# Side-chain swaps in a minibinder against GSUB_11735

The target is GSUB_11735, a bacterial protein of the UPF0235 family.

Target sequence: MNSALTETQEGVIVAVYVQPRASRDEVVGMHGDALRVRLTAPPVEGAANRRCREFLAKLFGVPKSDVALVSGDKSRHKRLLIRGVDAAAAFERLK

Starting minibinder, 64 residues: MSEEALLAFMEFLVRHGVERGLSKEEQIATFRELFSPEVAEQLIEAVRRKYDRDLRRYRARRAR

A model of the two together, with the target as the first chain:
Amino acid sequence: MNSALTETQEGVIVAVYVQPRASRDEVVGMHGDALRVRLTAPPVEGAANRRCREFLAKLFGVPKSDVALVSGDKSRHKRLLIRGVDAAAAFERLK
Amino acid sequence: MSEEALLAFMEFLVRHGVERGLSKEEQIATFRELFSPEVAEQLIEAVRRKYDRDLRRYRARRAR
């Protein structure tokens, strides 16, 4: 089972593949098991990470302070922890 | 397959949105805002078909 999301005790970890210098922030599909996300961030150190946190906060409807970069500080392949999400209820299978 | 994983992510977002109290239309608007147009429309249609039953059941539980 391939998924961009990993359940943890603190919330969920989201795997993303970031494409900077986009015209708008958007999910455009998958890159392997990661969400392929285009971001408007310039190619400036830290800007893509900040924009990625802001975008995911909007996507999940949580404050930016509840979104933390777990890995991928200098990589397009990033993993971010989203707190404030009821992972158990949200991962319930559909029939 | 990549599309299956994206659908699983969308399933998660819909259920999470229901827990937040979002309406179906609010969730659809969010998908249109945050996904590319082609992906958004495909996923919205799939979500409308697959999750309508679960959304009614969840609303009934929450209304108690």
């Amino acid at each position: 089972m391939n998924s961009a999301l990993t359940e943890t005790q603190e919330g969920v970890i989201v795997a993303v593949y970031v494409q900077p210098r986009a015209s708008r922030d958007e999910v455009v599909g998958m890159h392997g098991d990661a969400l392929r996300v285009r971001l408007t961030a310039p190619p400036v150190e830290g800007a893509a990470n900040r924009r990625c946190r802001e975008f995911l906060a909007k996507l999940f409807g949580v404050p930016k302070s509840d979104v933390a970069l777990v890995s991928g500080d200098k990589s397009r392949h990033k993993r971010l922890l989203i707190r404030g999400v009821d992972a158990a209820a949200a991962f319930e299978r559909l029939k | 397959m990549s599309e299956e994983a994206l659908l699983a992510f969308m399933e998660f977002l819909v259920r999470h949105g229901v827990e937040r109290g979002l309406s179906k239309e609010e969730q659809i608007a969010t998908f249109r805002e945050l996904f590319s147009p082609e992906v958004a429309e495909q996923l919205i249609e799939a979500v409308r078909r697959k999750y309508d039953r679960d959304l009614r059941r969840y609303r009934a539980r929450r209304a108690r």

The site combines a helix carrying target Phe55, Lys58, Leu59 and Phe60, strands carrying Leu5, Val12, Val27, Val28 and Met30, and a stretch near the C-terminus around Val85, Ala90 and Glu92. The binder's first helix lies across this largely hydrophobic surface, presenting Phe9, Phe12, Leu13 and His16. At the end of its second helix and in the next loop, Leu34 and Ser36 form backbone hydrogen bonds with target Val27.

All structures here are computed, and every effect on binding is judged from a model's assessment of the interface, not measured.

## 1. R32K + D54E

R32K + D54E is predicted to strengthen binding relative to the start. In binder helix 2, Arg32 only grazes target Arg24, whereas Lys32 hydrogen-bonds to it through the backbone. In helix 3, the longer Glu54 reaches a salt bridge with target Arg93 that Asp54 lacks. Neither swap can be credited alone, and both carry forward in the current lead.

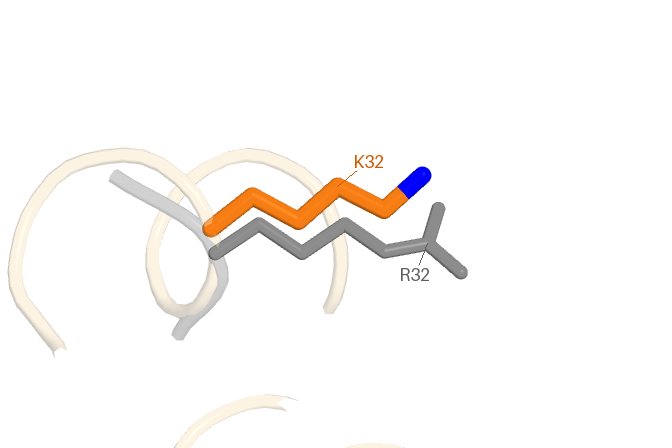
R32K, with the old side chain gray and the new one orange; target residues, blue in these close-ups, are too distant to appear here. These views use one predicted model apiece and draw its polar contacts as dashes; a bond that most other predictions lack is treated as absent in the text.

## 2. L34R + F35A

L34R + F35A is predicted to weaken binding. Binder Arg34 keeps leucine's contacts with target Val27, Phe55, Lys58 and Leu59, but puts a positive charge beside that lysine. Binder Ala35 loses the packing of the phenyl ring against target Val27 and Leu59. Repulsion and lost packing may both contribute.

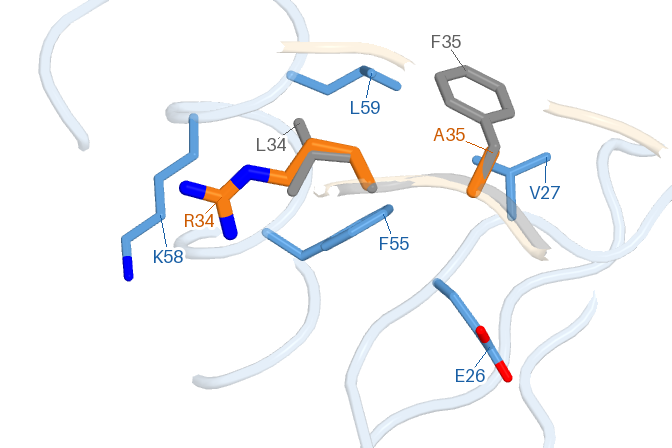
L34R + F35A with target Glu26, Val27, Phe55, Lys58 and Leu59.

## 3. E33Y + F35N

E33Y + F35N underperforms in silico by a wide margin. In the current lead, the backbone of Glu33 bonds to target Arg24, and Phe35 covers hydrophobic side chains that a polar asparagine would probably suit less well. The mutant cannot be placed reliably on the target, so its contacts are unknown.

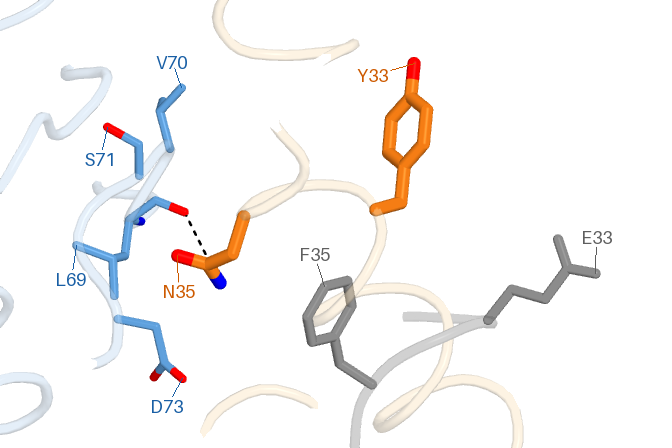
E33Y + F35N, with the old binder overlaid on the new pose, near target Leu69, Val70, Ser71 and Asp73.

## 4. M1S + K32R

The M1S + K32R mutant is predicted to bind more tightly. Neither methionine nor serine at the binder's N-terminus holds a steady contact, and restoring Arg32 gives up the backbone hydrogen bond to target Arg24. The contacts do not explain the gain. This mutant becomes the current lead, carrying M1S + D54E relative to the start.

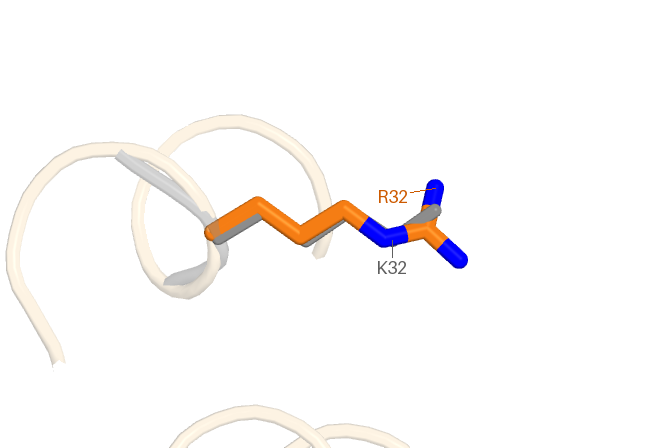
K32R, with no target residue near enough to draw.

## 5. L34T + F35D

L34T + F35D is predicted to weaken binding greatly. Binder Leu34 and Phe35 both rest on target Leu59, and the swaps substitute a small polar group and a negative charge. Burying these would probably be costly, though the mutant's placement is too uncertain to show new contacts.

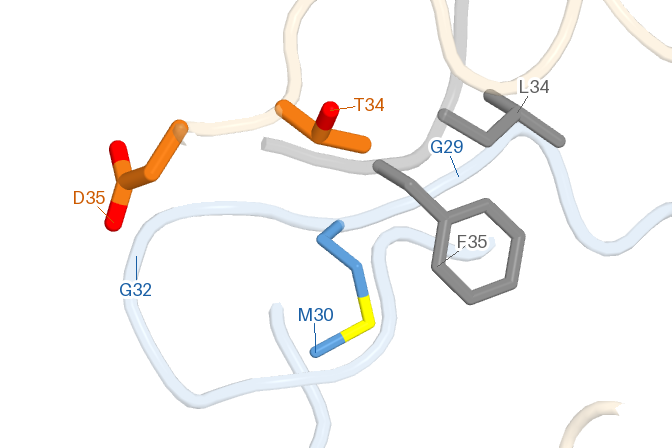
L34T + F35D, with the old binder overlaid on the new pose, near target Gly29, Met30 and Gly32.

## 6. A5G + F35Q

With A5G + F35Q, the design is predicted to bind far more weakly. In binder helix 1, Gly5 lacks the methyl group that Ala5 sets against target Met30, and glycine also tends to destabilize helices. Binder Gln35 still meets target Val27 but no longer Leu59. Either loss could matter.

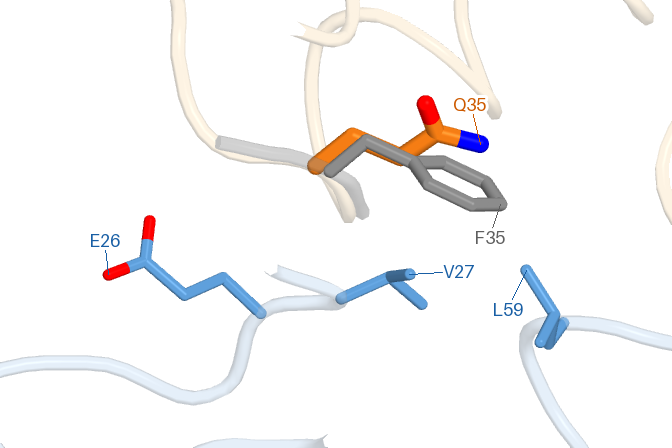
F35Q with target Glu26, Val27 and Leu59.

## 7. F9K + F35K

F9K + F35K heavily underperforms the current lead in silico. Binder Phe9 sits among target Leu5, Leu35, Leu59 and Phe60, and binder Phe35 shares Leu59. Charged lysines are likely poor substitutes for rings in such nonpolar surroundings, but no dependable arrangement of the complex emerges to confirm this.

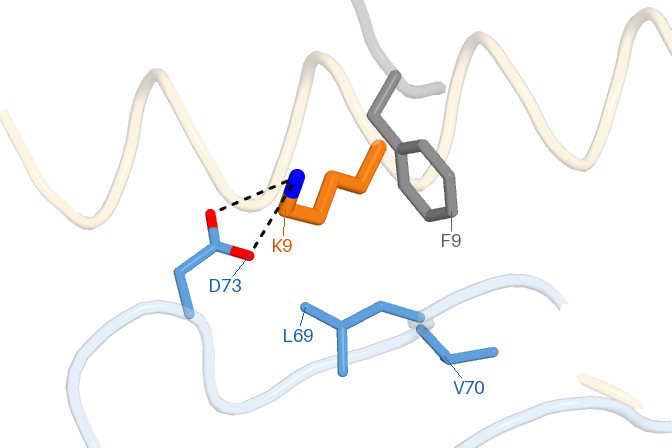
F9K, with the old binder overlaid on the new pose, near target Leu69, Val70 and Asp73.

## 8. H16R + F35A

H16R + F35A is predicted to leave binding about the same. Binder His16 bonds to the backbone of target Phe60 and lies against Phe60 and Val85. Arg16 trades the Phe60 packing for another backbone bond, to target Gly61. Binder Ala35 loses the ring's contacts, but its backbone bonds to target Arg24. The new bonds may offset the lost packing, so removing Phe35 does not always bring a net penalty. Neither swap is kept.

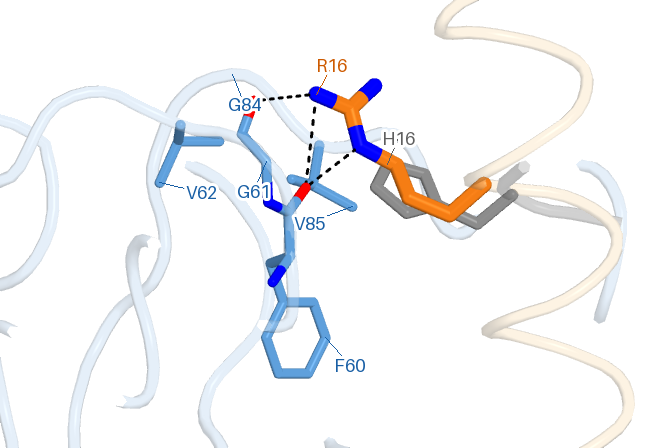
H16R with target Phe60, Gly61, Val62, Gly84 and Val85.

## 9. A60R

A60R performs on a par with the current lead in silico. Neither alanine nor arginine at this position, late in binder helix 3, engages the target steadily, which probably explains the indifference. Alanine stays.

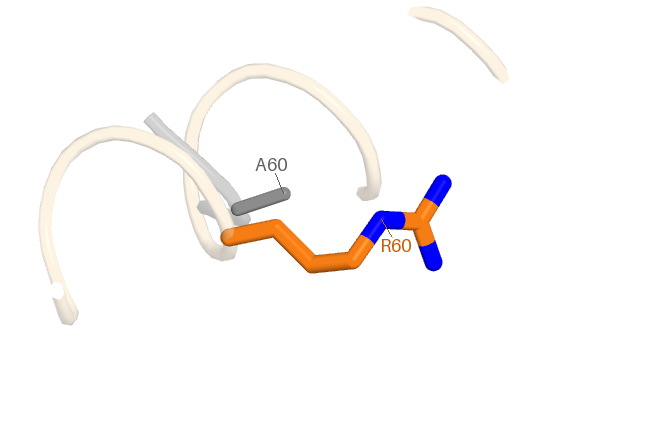
A60R, with no target residue near enough to draw.

## 10. F9S + F35L

The F9S + F35L mutant is predicted to bind worse. Binder Ser9 finds a hydrogen bond to the backbone of target Ala4 but leaves the hydrophobic cluster that Phe9 fills. Binder Leu35 reaches target Val27 without reaching Leu59. The new bond apparently cannot repay the combined loss of packing.

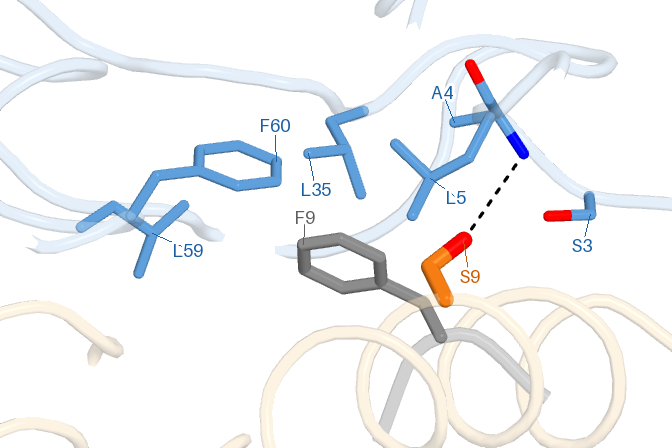
F9S with target Ser3, Ala4, Leu5, Leu35, Leu59 and Phe60.

## 11. R20A

R20A is predicted to weaken binding. In binder helix 1, the long Arg20 side chain lies against target Gly61, while alanine makes no lasting contact. Because this swap comes alone, the effect belongs to position 20, and it suggests that even a modest contact with a target loop is useful.

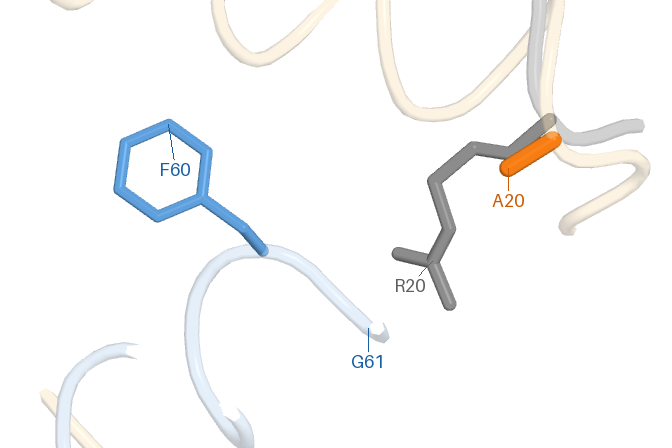
R20A with target Phe60 and Gly61.

## 12. F35V + R57E

In silico, F35V + R57E underperforms the current lead. Binder Val35 only brushes the target around Val27 and misses Leu59. In binder helix 3, Glu57 forms a salt bridge with target Arg93 where Arg57 has no steady partner. That charge pair seems insufficient to balance the lost hydrophobic contact.

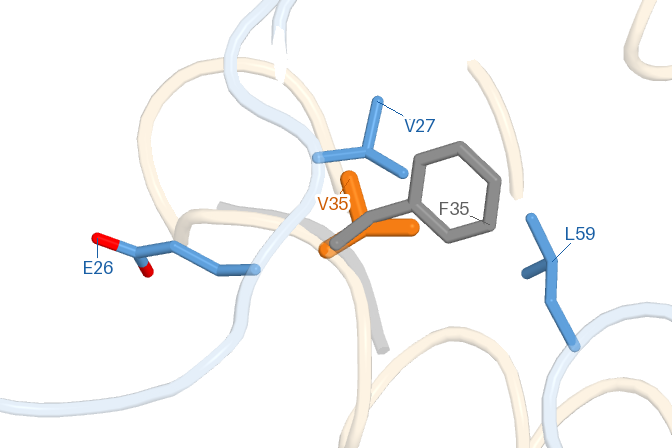
F35V with target Glu26, Val27 and Leu59.

## 13. H16D + V39M

H16D + V39M is predicted to weaken binding sharply. The shorter binder Asp16 still touches target Val85 but loses both the hydrogen bond and the packing with Phe60. In binder helix 3, Met39 keeps valine's contact with target Val28 and adds Gly29, while binder Ser36 loses its hold on Val28. The losses at Phe60 are a plausible cause, but the swaps are not separated.

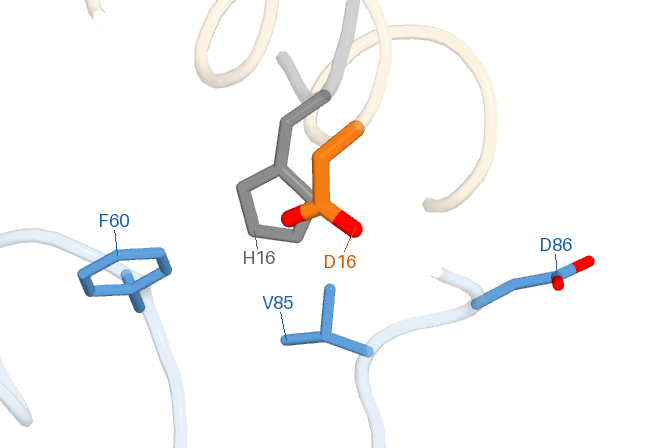
H16D with target Phe60, Val85 and Asp86.

## 14. A8S + S36A

Predicted binding is essentially unchanged by A8S + S36A. Binder position 8 only skims the target's N-terminus with either side chain. Binder Ala36 retains the bond to target Val27 and the contact with Val28, as makes sense for a hydrogen bond that uses the backbone and needs no hydroxyl. The current lead stands.

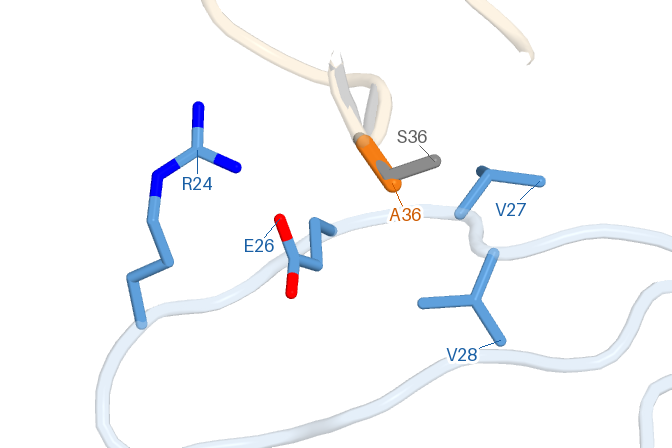
S36A with target Arg24, Glu26, Val27 and Val28.

## 15. F35V + S36L

The F35V + S36L mutant is predicted to bind more weakly. Binder Leu36 preserves serine's contacts and adds target Glu26, but binder Val35 falls short of target Leu59. Nearby, binder Glu33 loses its bond to target Arg24 and binder Val39 leaves target Val28, suggesting a looser fit around the loop.

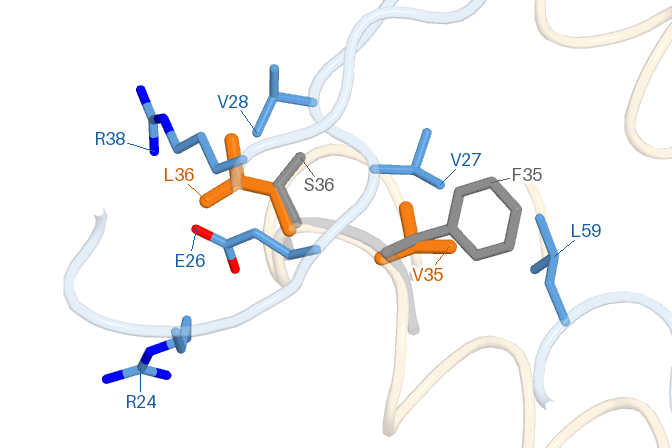
F35V + S36L with target Arg24, Glu26, Val27, Val28, Arg38 and Leu59.

## 16. E54D

E54D outperforms the current lead in silico. Binder Glu54 no longer has a steady salt bridge in that lead, and Asp54 sits near the like charge of target Glu92, so local contacts do not explain the gain. The benefit may be indirect: binder Phe12 gains packing with target Phe91, and binder Arg15 with target Ala90 and Glu92. The swap is carried forward in a new current lead.

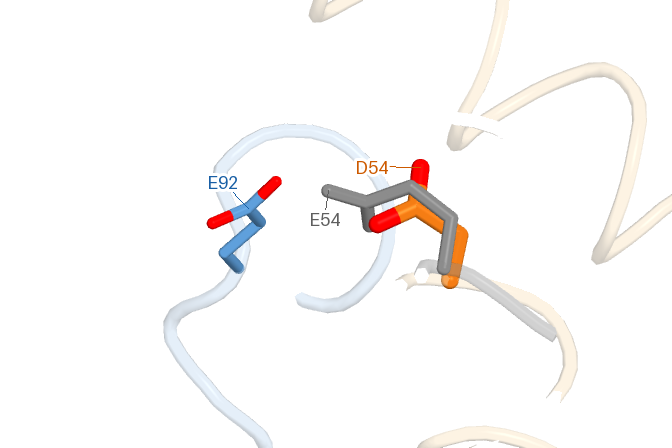
E54D with target Glu92.

## 17. A8R + H16R

With A8R + H16R, the design is predicted to bind much worse. Binder Ala8 now nestles against target Met1 and Asn2, contact that the bulky Arg8 mostly loses. Binder Arg16 bonds to the backbone of target Phe60 without packing against that residue. Binder Ala5, Phe12 and Leu13 also shed hydrophobic contacts, so the pair may unsettle helix 1.

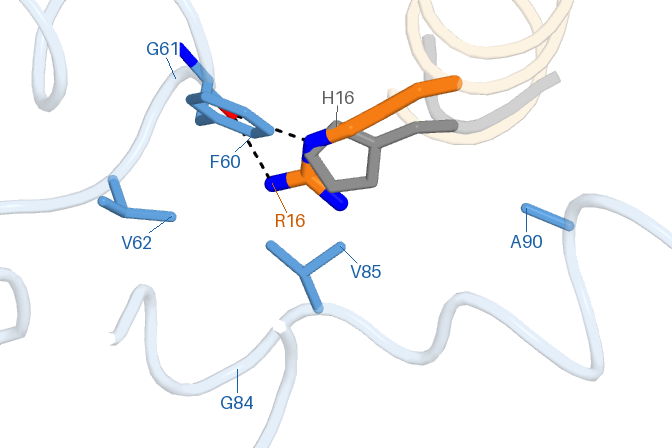
H16R with target Phe60, Gly61, Val62, Gly84, Val85 and Ala90.

## 18. L13I + L34I

L13I + L34I is predicted to weaken binding greatly. Binder Ile13 keeps its contacts with target Leu59 and Phe60, and binder Ile34 loses only target Lys58. Farther off, binder Arg15 loses its salt bridge to target Glu92. The small local changes hardly explain so large a drop, though isoleucine's branching near the backbone may suit these helical positions poorly.

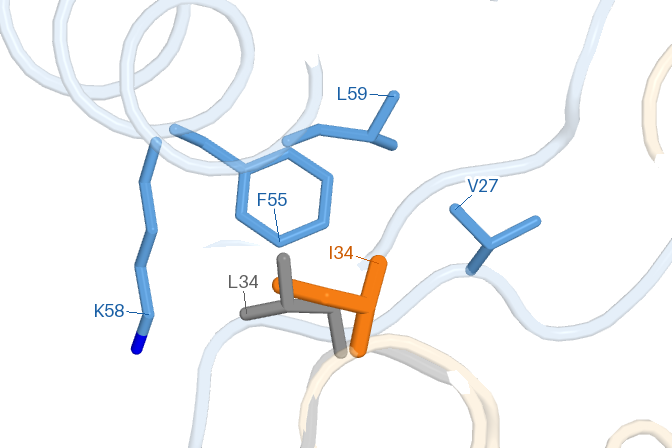
L34I with target Val27, Phe55, Lys58 and Leu59.

## 19. L34Y + F35L

L34Y + F35L underperforms in silico by a large margin. Binder Tyr34 keeps leucine's partners, while binder Leu35 lacks phenylalanine's contact with target Leu59. Binder Arg15 and Lys50 both lose salt bridges to target Glu92. Moving the aromatic bulk from position 35 to 34 may shift how the binder sits.

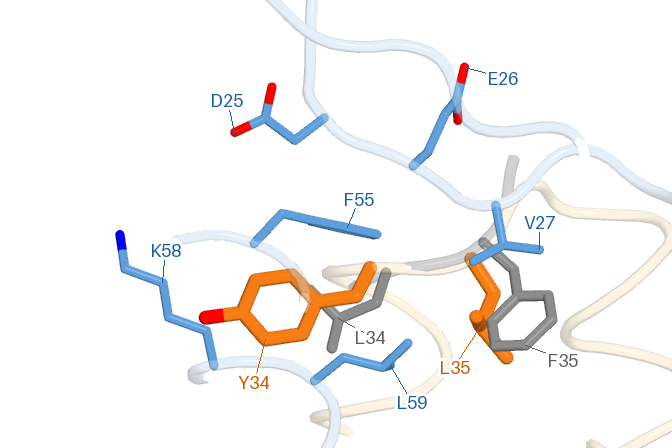
L34Y + F35L with target Asp25, Glu26, Val27, Phe55, Lys58 and Leu59.

## The best design and what the target favors

The best design overall is mutant 16: SSEEALLAFMEFLVRHGVERGLSKEEQIATFRELFSPEVAEQLIEAVRRKYDRDLRRYRARRAR

It is predicted to bind far more tightly than the start. Positions 32 and 54 have returned to their starting residues, so the only net swap is M1S, whose benefit no steady contact of its own explains.

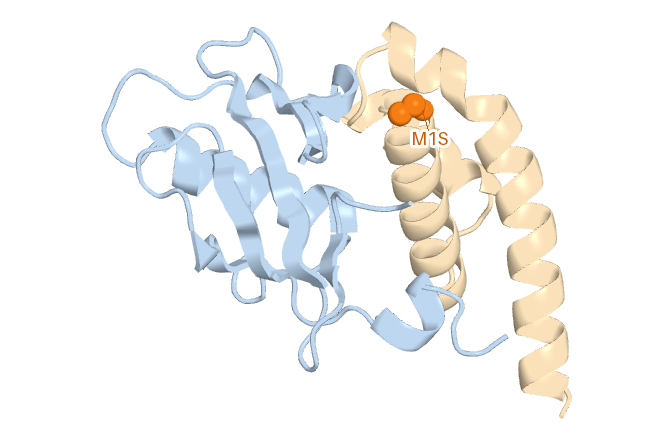
The whole final complex, with the target pale blue, the binder pale orange and the side chain that differs from the start as orange spheres.

The predictions favor a hydrophobic face on binder helix 1, with aromatic Phe9 and Phe12 and aliphatic Leu13 gathered around target Phe60. Beside them, they favor small alanines at 5 and 8, Arg15 paired with target Glu92, a histidine at 16 that both packs and hydrogen-bonds, and the long Arg20. Support for Phe12 and Arg15 comes from modelled contacts alone. At the binder's N-terminus, serine is preferred to methionine.

At the other patch, the predictions favor binder Leu34 and Phe35, whose ring spans target Val27 and Leu59 as no replacement is seen to do. Binder position 36 bonds through its backbone and appears to accept serine or alanine, while position 60 tolerates alanine or arginine.

Most swaps come in pairs, so the cautions are provisional. The predictions generally disfavor polar or charged residues at binder positions 9 and 34, smaller or polar ones at 35 (although alanine there is neutral alongside H16R), and aspartate at 16. They also disfavor reshaping the hydrophobic contacts with L13I + L34I or L34Y + F35L, which suggests that this target needs side chains of matching shape as well as nonpolar character.